Target, an HYR domain-containing protein from Streptomyces: MEEAAMPVQARRRRVKVIGSTVLTLAAVAAVNPMTAVSAQADVNSPRVNLVVTASCARFADDSVPTAVTVSTQTNPETKSKSVETDNESATFGALRFRNIPSAGTKATATVTCEDPDGNDQQYSSKVFTVKRPAGTAIVQKISIS

Starting minibinder, 85 residues: EIDIEDLGIVLIPNGEPKPLDDNEVKVLADVYDKVTGETFPSKVYIIDEDDKVYLEITKGLEAYLFRADEKSKKLLRREFFGENQ

Predicted structure:
Amino acid sequence: MEEAAMPVQARRRRVKVIGSTVLTLAAVAAVNPMTAVSAQADVNSPRVNLVVTASCARFADDSVPTAVTVSTQTNPETKSKSVETDNESATFGALRFRNIPSAGTKATATVTCEDPDGNDQQYSSKVFTVKRPAGTAIVQKISIS
Amino acid sequence: EIDIEDLGIVLIPNGEPKPLDDNEVKVLADVYDKVTGETFPSKVYIIDEDDKVYLEITKGLEAYLFRADEKSKKLLRREFFGENQ
């Protein structure tokens, strides 16, 4: 196979990415061509990226969250993510789900907490719903404690 | 560089595409948005399902899913799912 020739016209238009450009999620979300202008969202797409903020404060032993596992009920999928943190809360993401019905599905998360001695313990969330947000965005954010 | 005309973006890969399964490829890339003039680093997923090709484009913890038109679909299949290697 021939390597596909890449159109080079656009390389002349590369603009320096400033740190603030990476952090323009809030400021650009309403007018960002990735969200509003360029192409139509497939509103029936079964894809949802779940971002989980989890806390281990319930154990009252200085435990920190190290992993989250989320399992969905309808068209089941199980996804996991790990982080390293010194904080009793951490954000895990993205867990990329591919088979979410348009009506959503019930799901349960299991949070792994590690105490300062390196011992692990886990807790499970109450049931929550995973559902595709509106528009081109596919991220759903939840908090578990 | 891969110019995805209907989406108004250019993908500038930073490494080799990584197959995740038969229908999905991940590539680290800078994404140039022709409308805003912004370039940003992204984990780009190219997804070939149900006679459609989608791009999942990440920006930090946010992610956006777009469907390619027929021209871009053929380009992306050739670039990321080429059967002639």

The site combined a nonpolar stretch around target Met34, a basic patch of Arg47, Arg96 and Arg98, and exposed backbone at Thr136 and Ile138, which paired with the binder strand carrying Ala63 and Leu65. All structures and outcomes here were computed, and none was measured in an assay.

## Mutant 1

In p.Asp33Asn + p.Leu61Phe, the original aspartate had grazed target Pro33 and Met34, and the loop leucine had rested on target Val51. The modelled interaction became much weaker, with no reliable pose. The ring may have crowded the site, but neither replacement was tested alone.

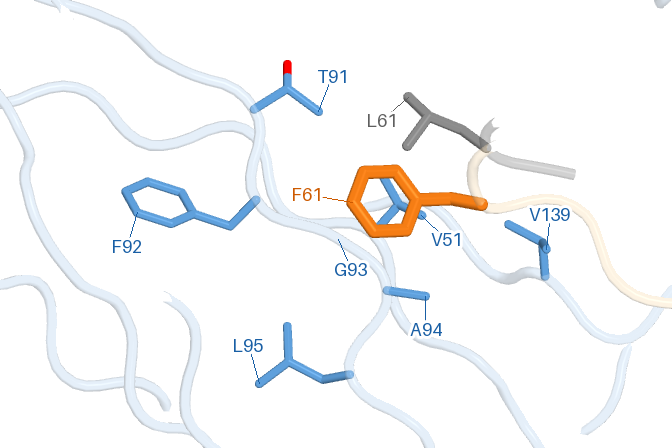
Replacement p.Leu61Phe overlaid on the earlier pose near target Val51 and Gly93, with the old side chain gray, the new one orange and target residues blue. Each close-up shows one of several predicted models, with close polar atoms joined by dashes; only those that persist from model to model count as bonds in the text.

## Mutant 2

Next came p.Val10Ile + p.Tyr45Glu. Binder Val10 had no lasting contact, while Tyr45 lay against target Arg96. Predicted affinity fell sharply, and no convincing complex emerged. A possible salt bridge may have been a poor exchange for aromatic packing on the arginine.

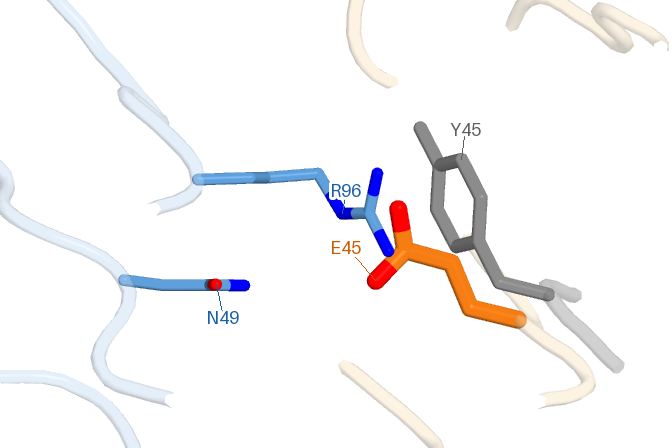
Replacement p.Tyr45Glu overlaid on the earlier pose beside target Asn49 and Arg96.

## Mutant 3

The pair p.Ile12Leu + p.Asn84Asp changed a strand and a loop position, neither in steady contact with the target. It was expected to reduce affinity greatly. The binder could not be placed reliably, a result the contacts did not explain.

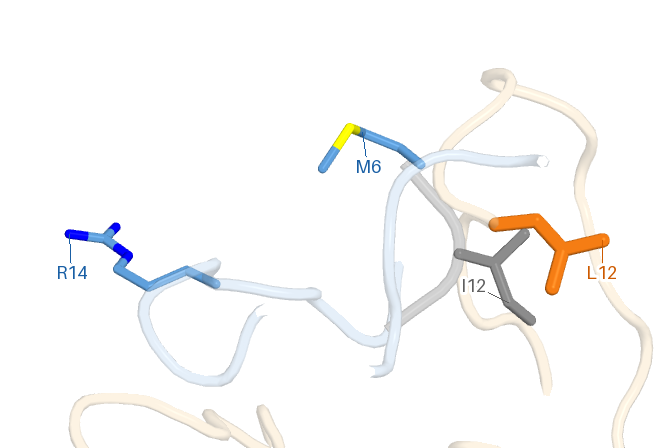
Replacement p.Ile12Leu with target Met6 and Arg14.

## Mutant 4

In p.Lys26Glu + p.Val35Ala + p.Leu65Gln, only the leucine had held steady contacts, touching target Arg47 and pairing with the Thr136 backbone. The modelled interaction grew much stronger, making this the best design so far.

Binder Gln65 kept the backbone bond, hydrogen-bonded to target Ser45 and Arg132, and met Ile138. As the pose shifted, binder Lys52 gained a salt bridge to target Asp42, while contacts with target Ala39 and Asn49 lapsed. An amide plausibly suited these polar neighbours better than leucine, though its contribution was not isolated.

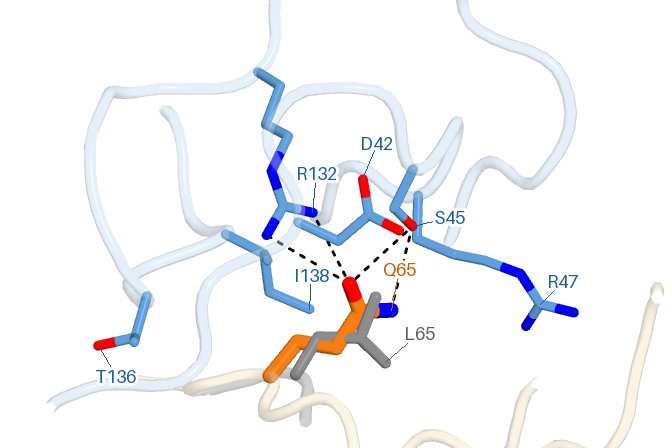
Replacement p.Leu65Gln among target Ser45, Arg47, Arg132 and Thr136.

## Mutant 5

On that background came p.Asp33Asn + p.Tyr64Trp. The aspartate had only brushed target Pro33 and Met34; the tyrosine had covered target Met34, Thr136 and Ala137. The pair was expected to enhance affinity and was carried forward.

Binder Asn33 hydrogen-bonded to the target Pro33 backbone, and Trp64 kept the tyrosine's partners. The pose moved, costing binder Arg67 a backbone bond to target Gln40. Asparagine's hydrogen-bond donor or the broader ring may have helped. Asn33 had also appeared in mutant 1, so it guaranteed no gain.

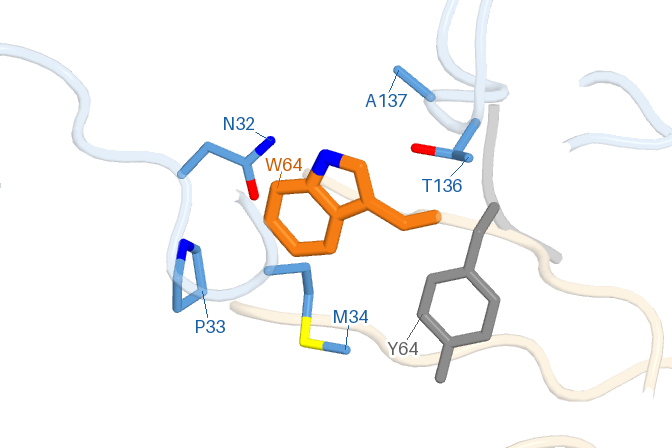
Replacement p.Tyr64Trp beside target Pro33, Met34, Thr136 and Ala137.

## Mutant 6

In p.Glu1Gln + p.Leu7Phe, the terminal glutamate had no regular partner, and the loop leucine had touched target Val37. The modelled interaction strengthened, and this became the best design so far.

Binder Phe7 lay against target Val37 and Ala39 and paired with the Ser38 backbone. Binder Arg67 regained its bond to target Gln40 and touched Asp42. Since Gln1 remained unengaged, the ring was the likelier contributor, perhaps by seating the loop.

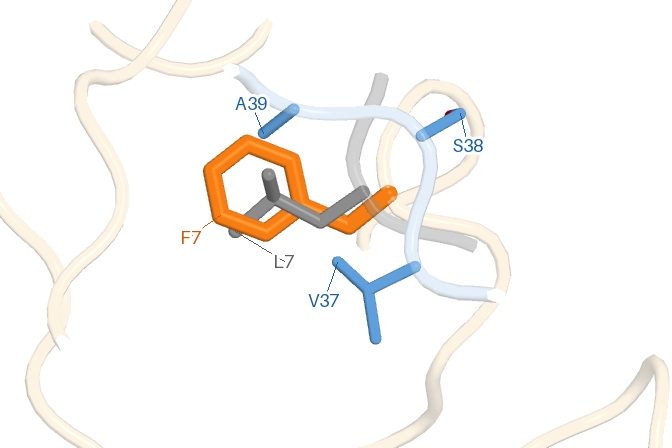
Replacement p.Leu7Phe with target Val37, Ser38 and Ala39.

## Mutant 7

The replacements p.Gln65Tyr + p.Phe66Val altered the pairing strand. The glutamine had bonded to target Ser45 and Arg132, and the phenylalanine had spanned target Met34, Val37, Ala39 and Thr136. Predicted affinity dropped steeply.

Binder Tyr65 kept the backbone pairing but offered packing in place of the side-chain hydrogen bonds, while Val66 reached only target Met34 and Thr136. Both lost polar bonds and reduced nonpolar coverage probably mattered.

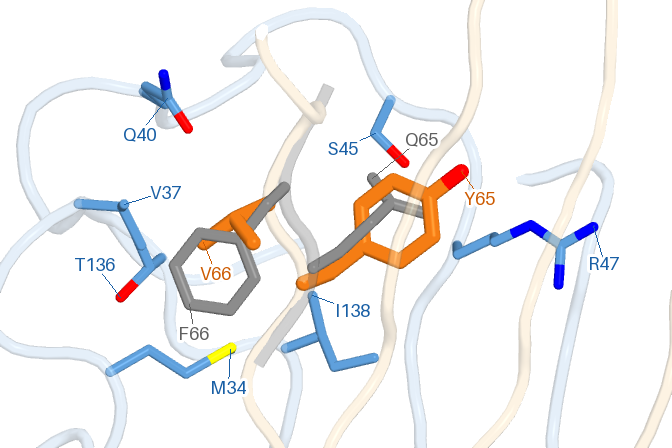
Replacements p.Gln65Tyr + p.Phe66Val near target Met34, Val37, Ser45 and Arg47.

## Mutant 8

Before p.Glu24Gln + p.Tyr45Phe, the glutamate had formed salt bridges with target Arg47, Arg96 and Arg98, and the tyrosine had leaned on Arg96. The modelled interaction got weaker. Binder Phe45 preserved the packing, but Gln24 made just a hydrogen bond to target Arg96, suggesting that the missing charge was the main cost.

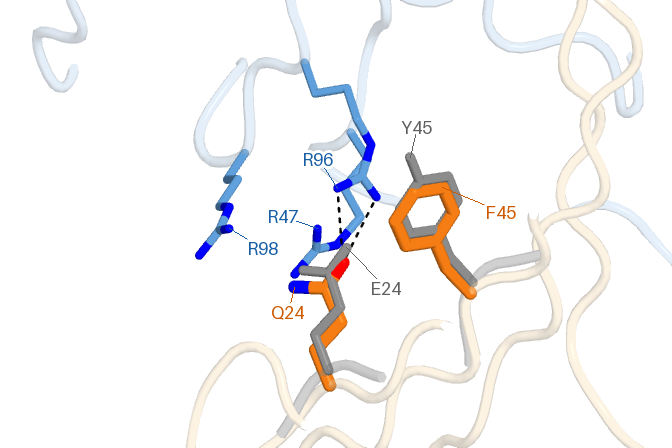
Replacements p.Glu24Gln + p.Tyr45Phe with target Arg47, Arg96 and Arg98.

## Mutant 9

This mutant combined p.Tyr54Lys + p.Leu61Asn + p.Trp64Leu. On the target, the tyrosine had hydrogen-bonded to Asp42, the leucine had touched Val51 and Gly93, and the tryptophan had covered Asn32 to Met34, Thr136 and Ala137. A large loss of affinity was predicted.

Binder Lys54 formed a salt bridge with target Asp42 but sat near the positive Arg47. The asparagine lost target Gly93, and the new leucine missed target Asn32 and Pro33. Repulsion and thinner packing may have outweighed the new bridge.

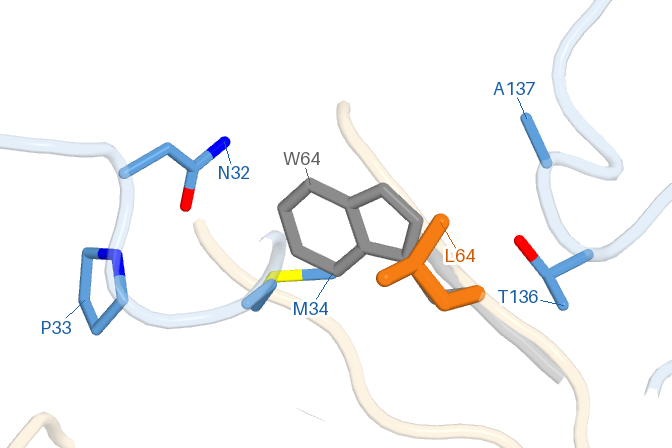
Replacement p.Trp64Leu beside target Asn32, Pro33 and Met34.

## Mutant 10

In p.Thr36Leu + p.Arg67Thr, the loop threonine had scarcely reached target Ala36, whereas the arginine had paired with target Gln40 through its backbone and Asp42 through its charge. The modelled interaction weakened greatly, leaving no dependable pose. Losing the salt bridge was a plausible cause.

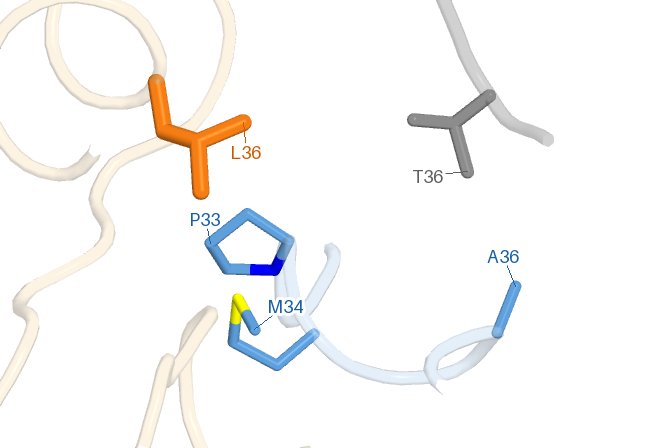
Replacement p.Thr36Leu overlaid on the earlier pose near target Pro33, Met34 and Ala36.

## Mutant 11

With p.Glu24Trp + p.Trp64Gln, the binder exchanged the acid facing the target's arginines and the ring covering target Pro33 and Met34. This was expected to reduce affinity severely. No pose was trustworthy, perhaps because charge pairing and nonpolar packing were disrupted together.

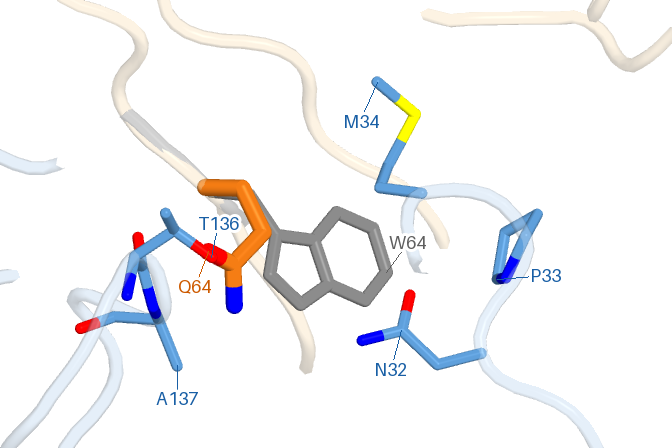
Replacement p.Trp64Gln overlaid on the earlier pose by target Pro33, Met34 and Ala137.

## Mutant 12

The pair p.Lys52Glu + p.Ile57Met lay on one strand, where the lysine had bridged to target Asp42 and the isoleucine had touched target Met34. The modelled interaction was far weaker.

In a shifted pose, binder Met57 reached target Pro33 as well, but the new glutamate had no steady partner, and binder Tyr54 lost its hydrogen bond to target Asp42. Charge reversal beside that aspartate was the likelier problem.

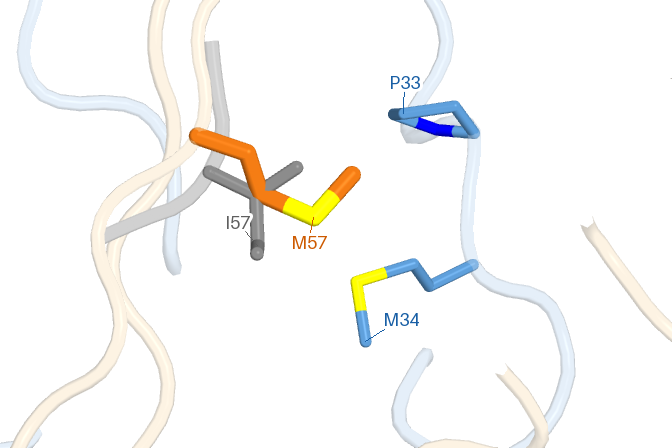
Replacement p.Ile57Met with target Pro33 and Met34.

## Mutant 13

Both glutamates changed in p.Glu24Lys + p.Glu49Arg had formed salt bridges with target Arg47, the first also with Arg96 and Arg98. Predicted affinity declined drastically, and the binder's placement became uncertain. The basic patch probably repelled the new positive charges.

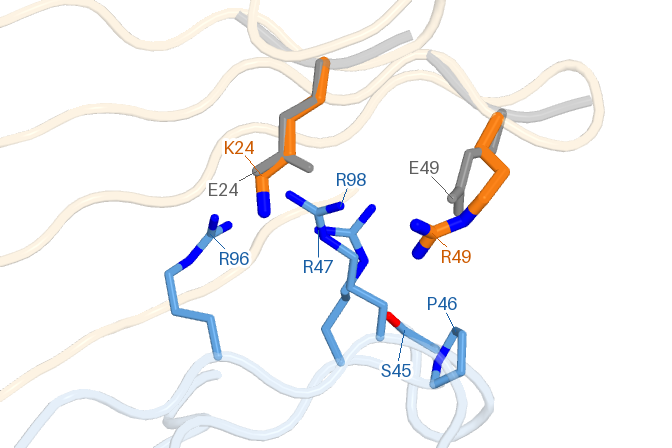
Replacements p.Glu24Lys + p.Glu49Arg overlaid on the earlier pose near target Arg47, Arg96 and Arg98.

## Mutant 14

The combination p.Phe7Leu + p.Trp64Tyr restored two starting residues. The phenylalanine had engaged target Val37 to Ala39, and the tryptophan the surface around target Met34. The modelled interaction weakened.

Both smaller side chains kept the same packing partners, but binder Leu7 lacked the backbone bond to target Ser38. That loss may have contributed, although the two effects could not be separated.

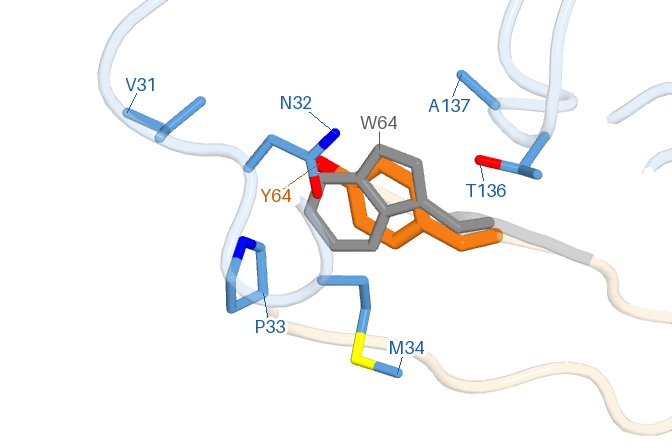
Replacement p.Trp64Tyr beside target Asn32, Pro33 and Met34.

## Mutant 15

Before p.Leu61Phe + p.Trp64Tyr + p.Gln65Leu, the leucine had met target Val51 and Gly93, the tryptophan the target Met34 region, and the glutamine target Ser45 and Arg132. The set was expected to reduce affinity.

Binder Phe61 added target Thr91 and the tyrosine kept the tryptophan's partners, but binder Leu65 gave up the side-chain hydrogen bonds, the likeliest cost. Phe61 fitted here, so crowding was at most a context-dependent explanation for mutant 1.

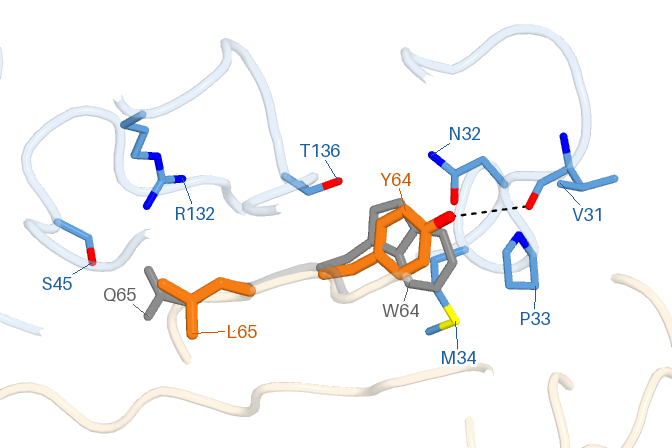
Replacements p.Trp64Tyr + p.Gln65Leu with target Met34, Ser45 and Arg132.

## Mutant 16

In p.Glu24Asn + p.Glu56Ser + p.Phe66Gln, both glutamates had paired with the target's basic patch, sharing Arg96, and the phenylalanine had covered target Met34, Val37, Ala39 and Thr136. The modelled interaction became far weaker, with no credible pose. Removing both charges and a nonpolar anchor probably left too little support.

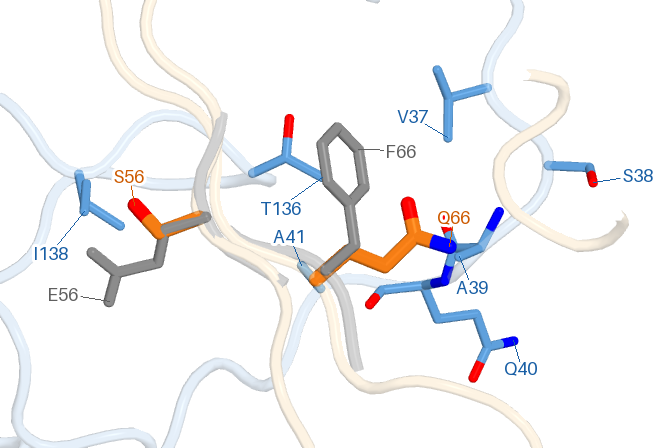
Replacements p.Glu56Ser + p.Phe66Gln overlaid on the earlier pose near target Val37, Ala39, Thr136 and Ile138.

## The design and the target's preferences

Mutant 6 was the best overall, with a confidently modelled interface and much higher predicted affinity than the start. It carried p.Glu1Gln + p.Leu7Phe + p.Lys26Glu + p.Asp33Asn + p.Val35Ala + p.Tyr64Trp + p.Leu65Gln.

Final sequence: QIDIEDFGIVLIPNGEPKPLDDNEVEVLADVYNKATGETFPSKVYIIDEDDKVYLEITKGLEAWQFRADEKSKKLLRREFFGENQ

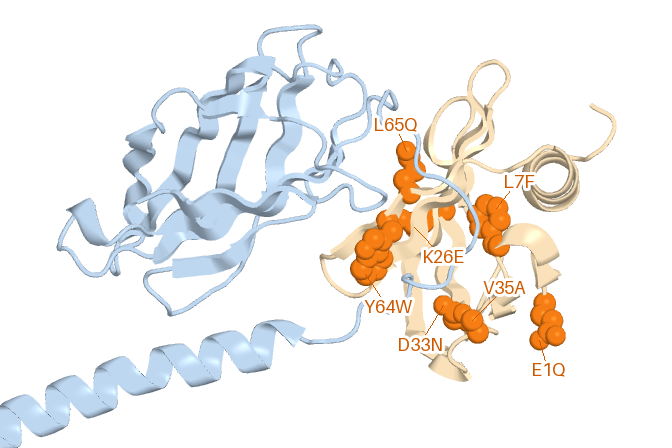
The final complex, with the target pale blue, the binder pale orange and side chains differing from the start as orange spheres.

Because replacements always came in groups, preferences at single positions remained inferences. The predictions favored a binder strand paired with target Thr136 and Ile138, carrying an amide at position 65 for target Ser45 and Arg132. They favored large aromatics at binder positions 7, 64 and 66 over the target's Asn32 to Ala39 loop, with a hydrogen-bond donor at binder position 33.

They also favored acids at binder positions 24, 49 and 56 and a ring at 45 facing the target's arginines, with binder Lys52, Tyr54 and Arg67 around target Asp42. The changes to avoid, by these predictions, were neutralizing or reversing those charges, putting positive charge near target Arg47, shrinking the aromatics and giving up the hydrogen bonds of binder Gln65.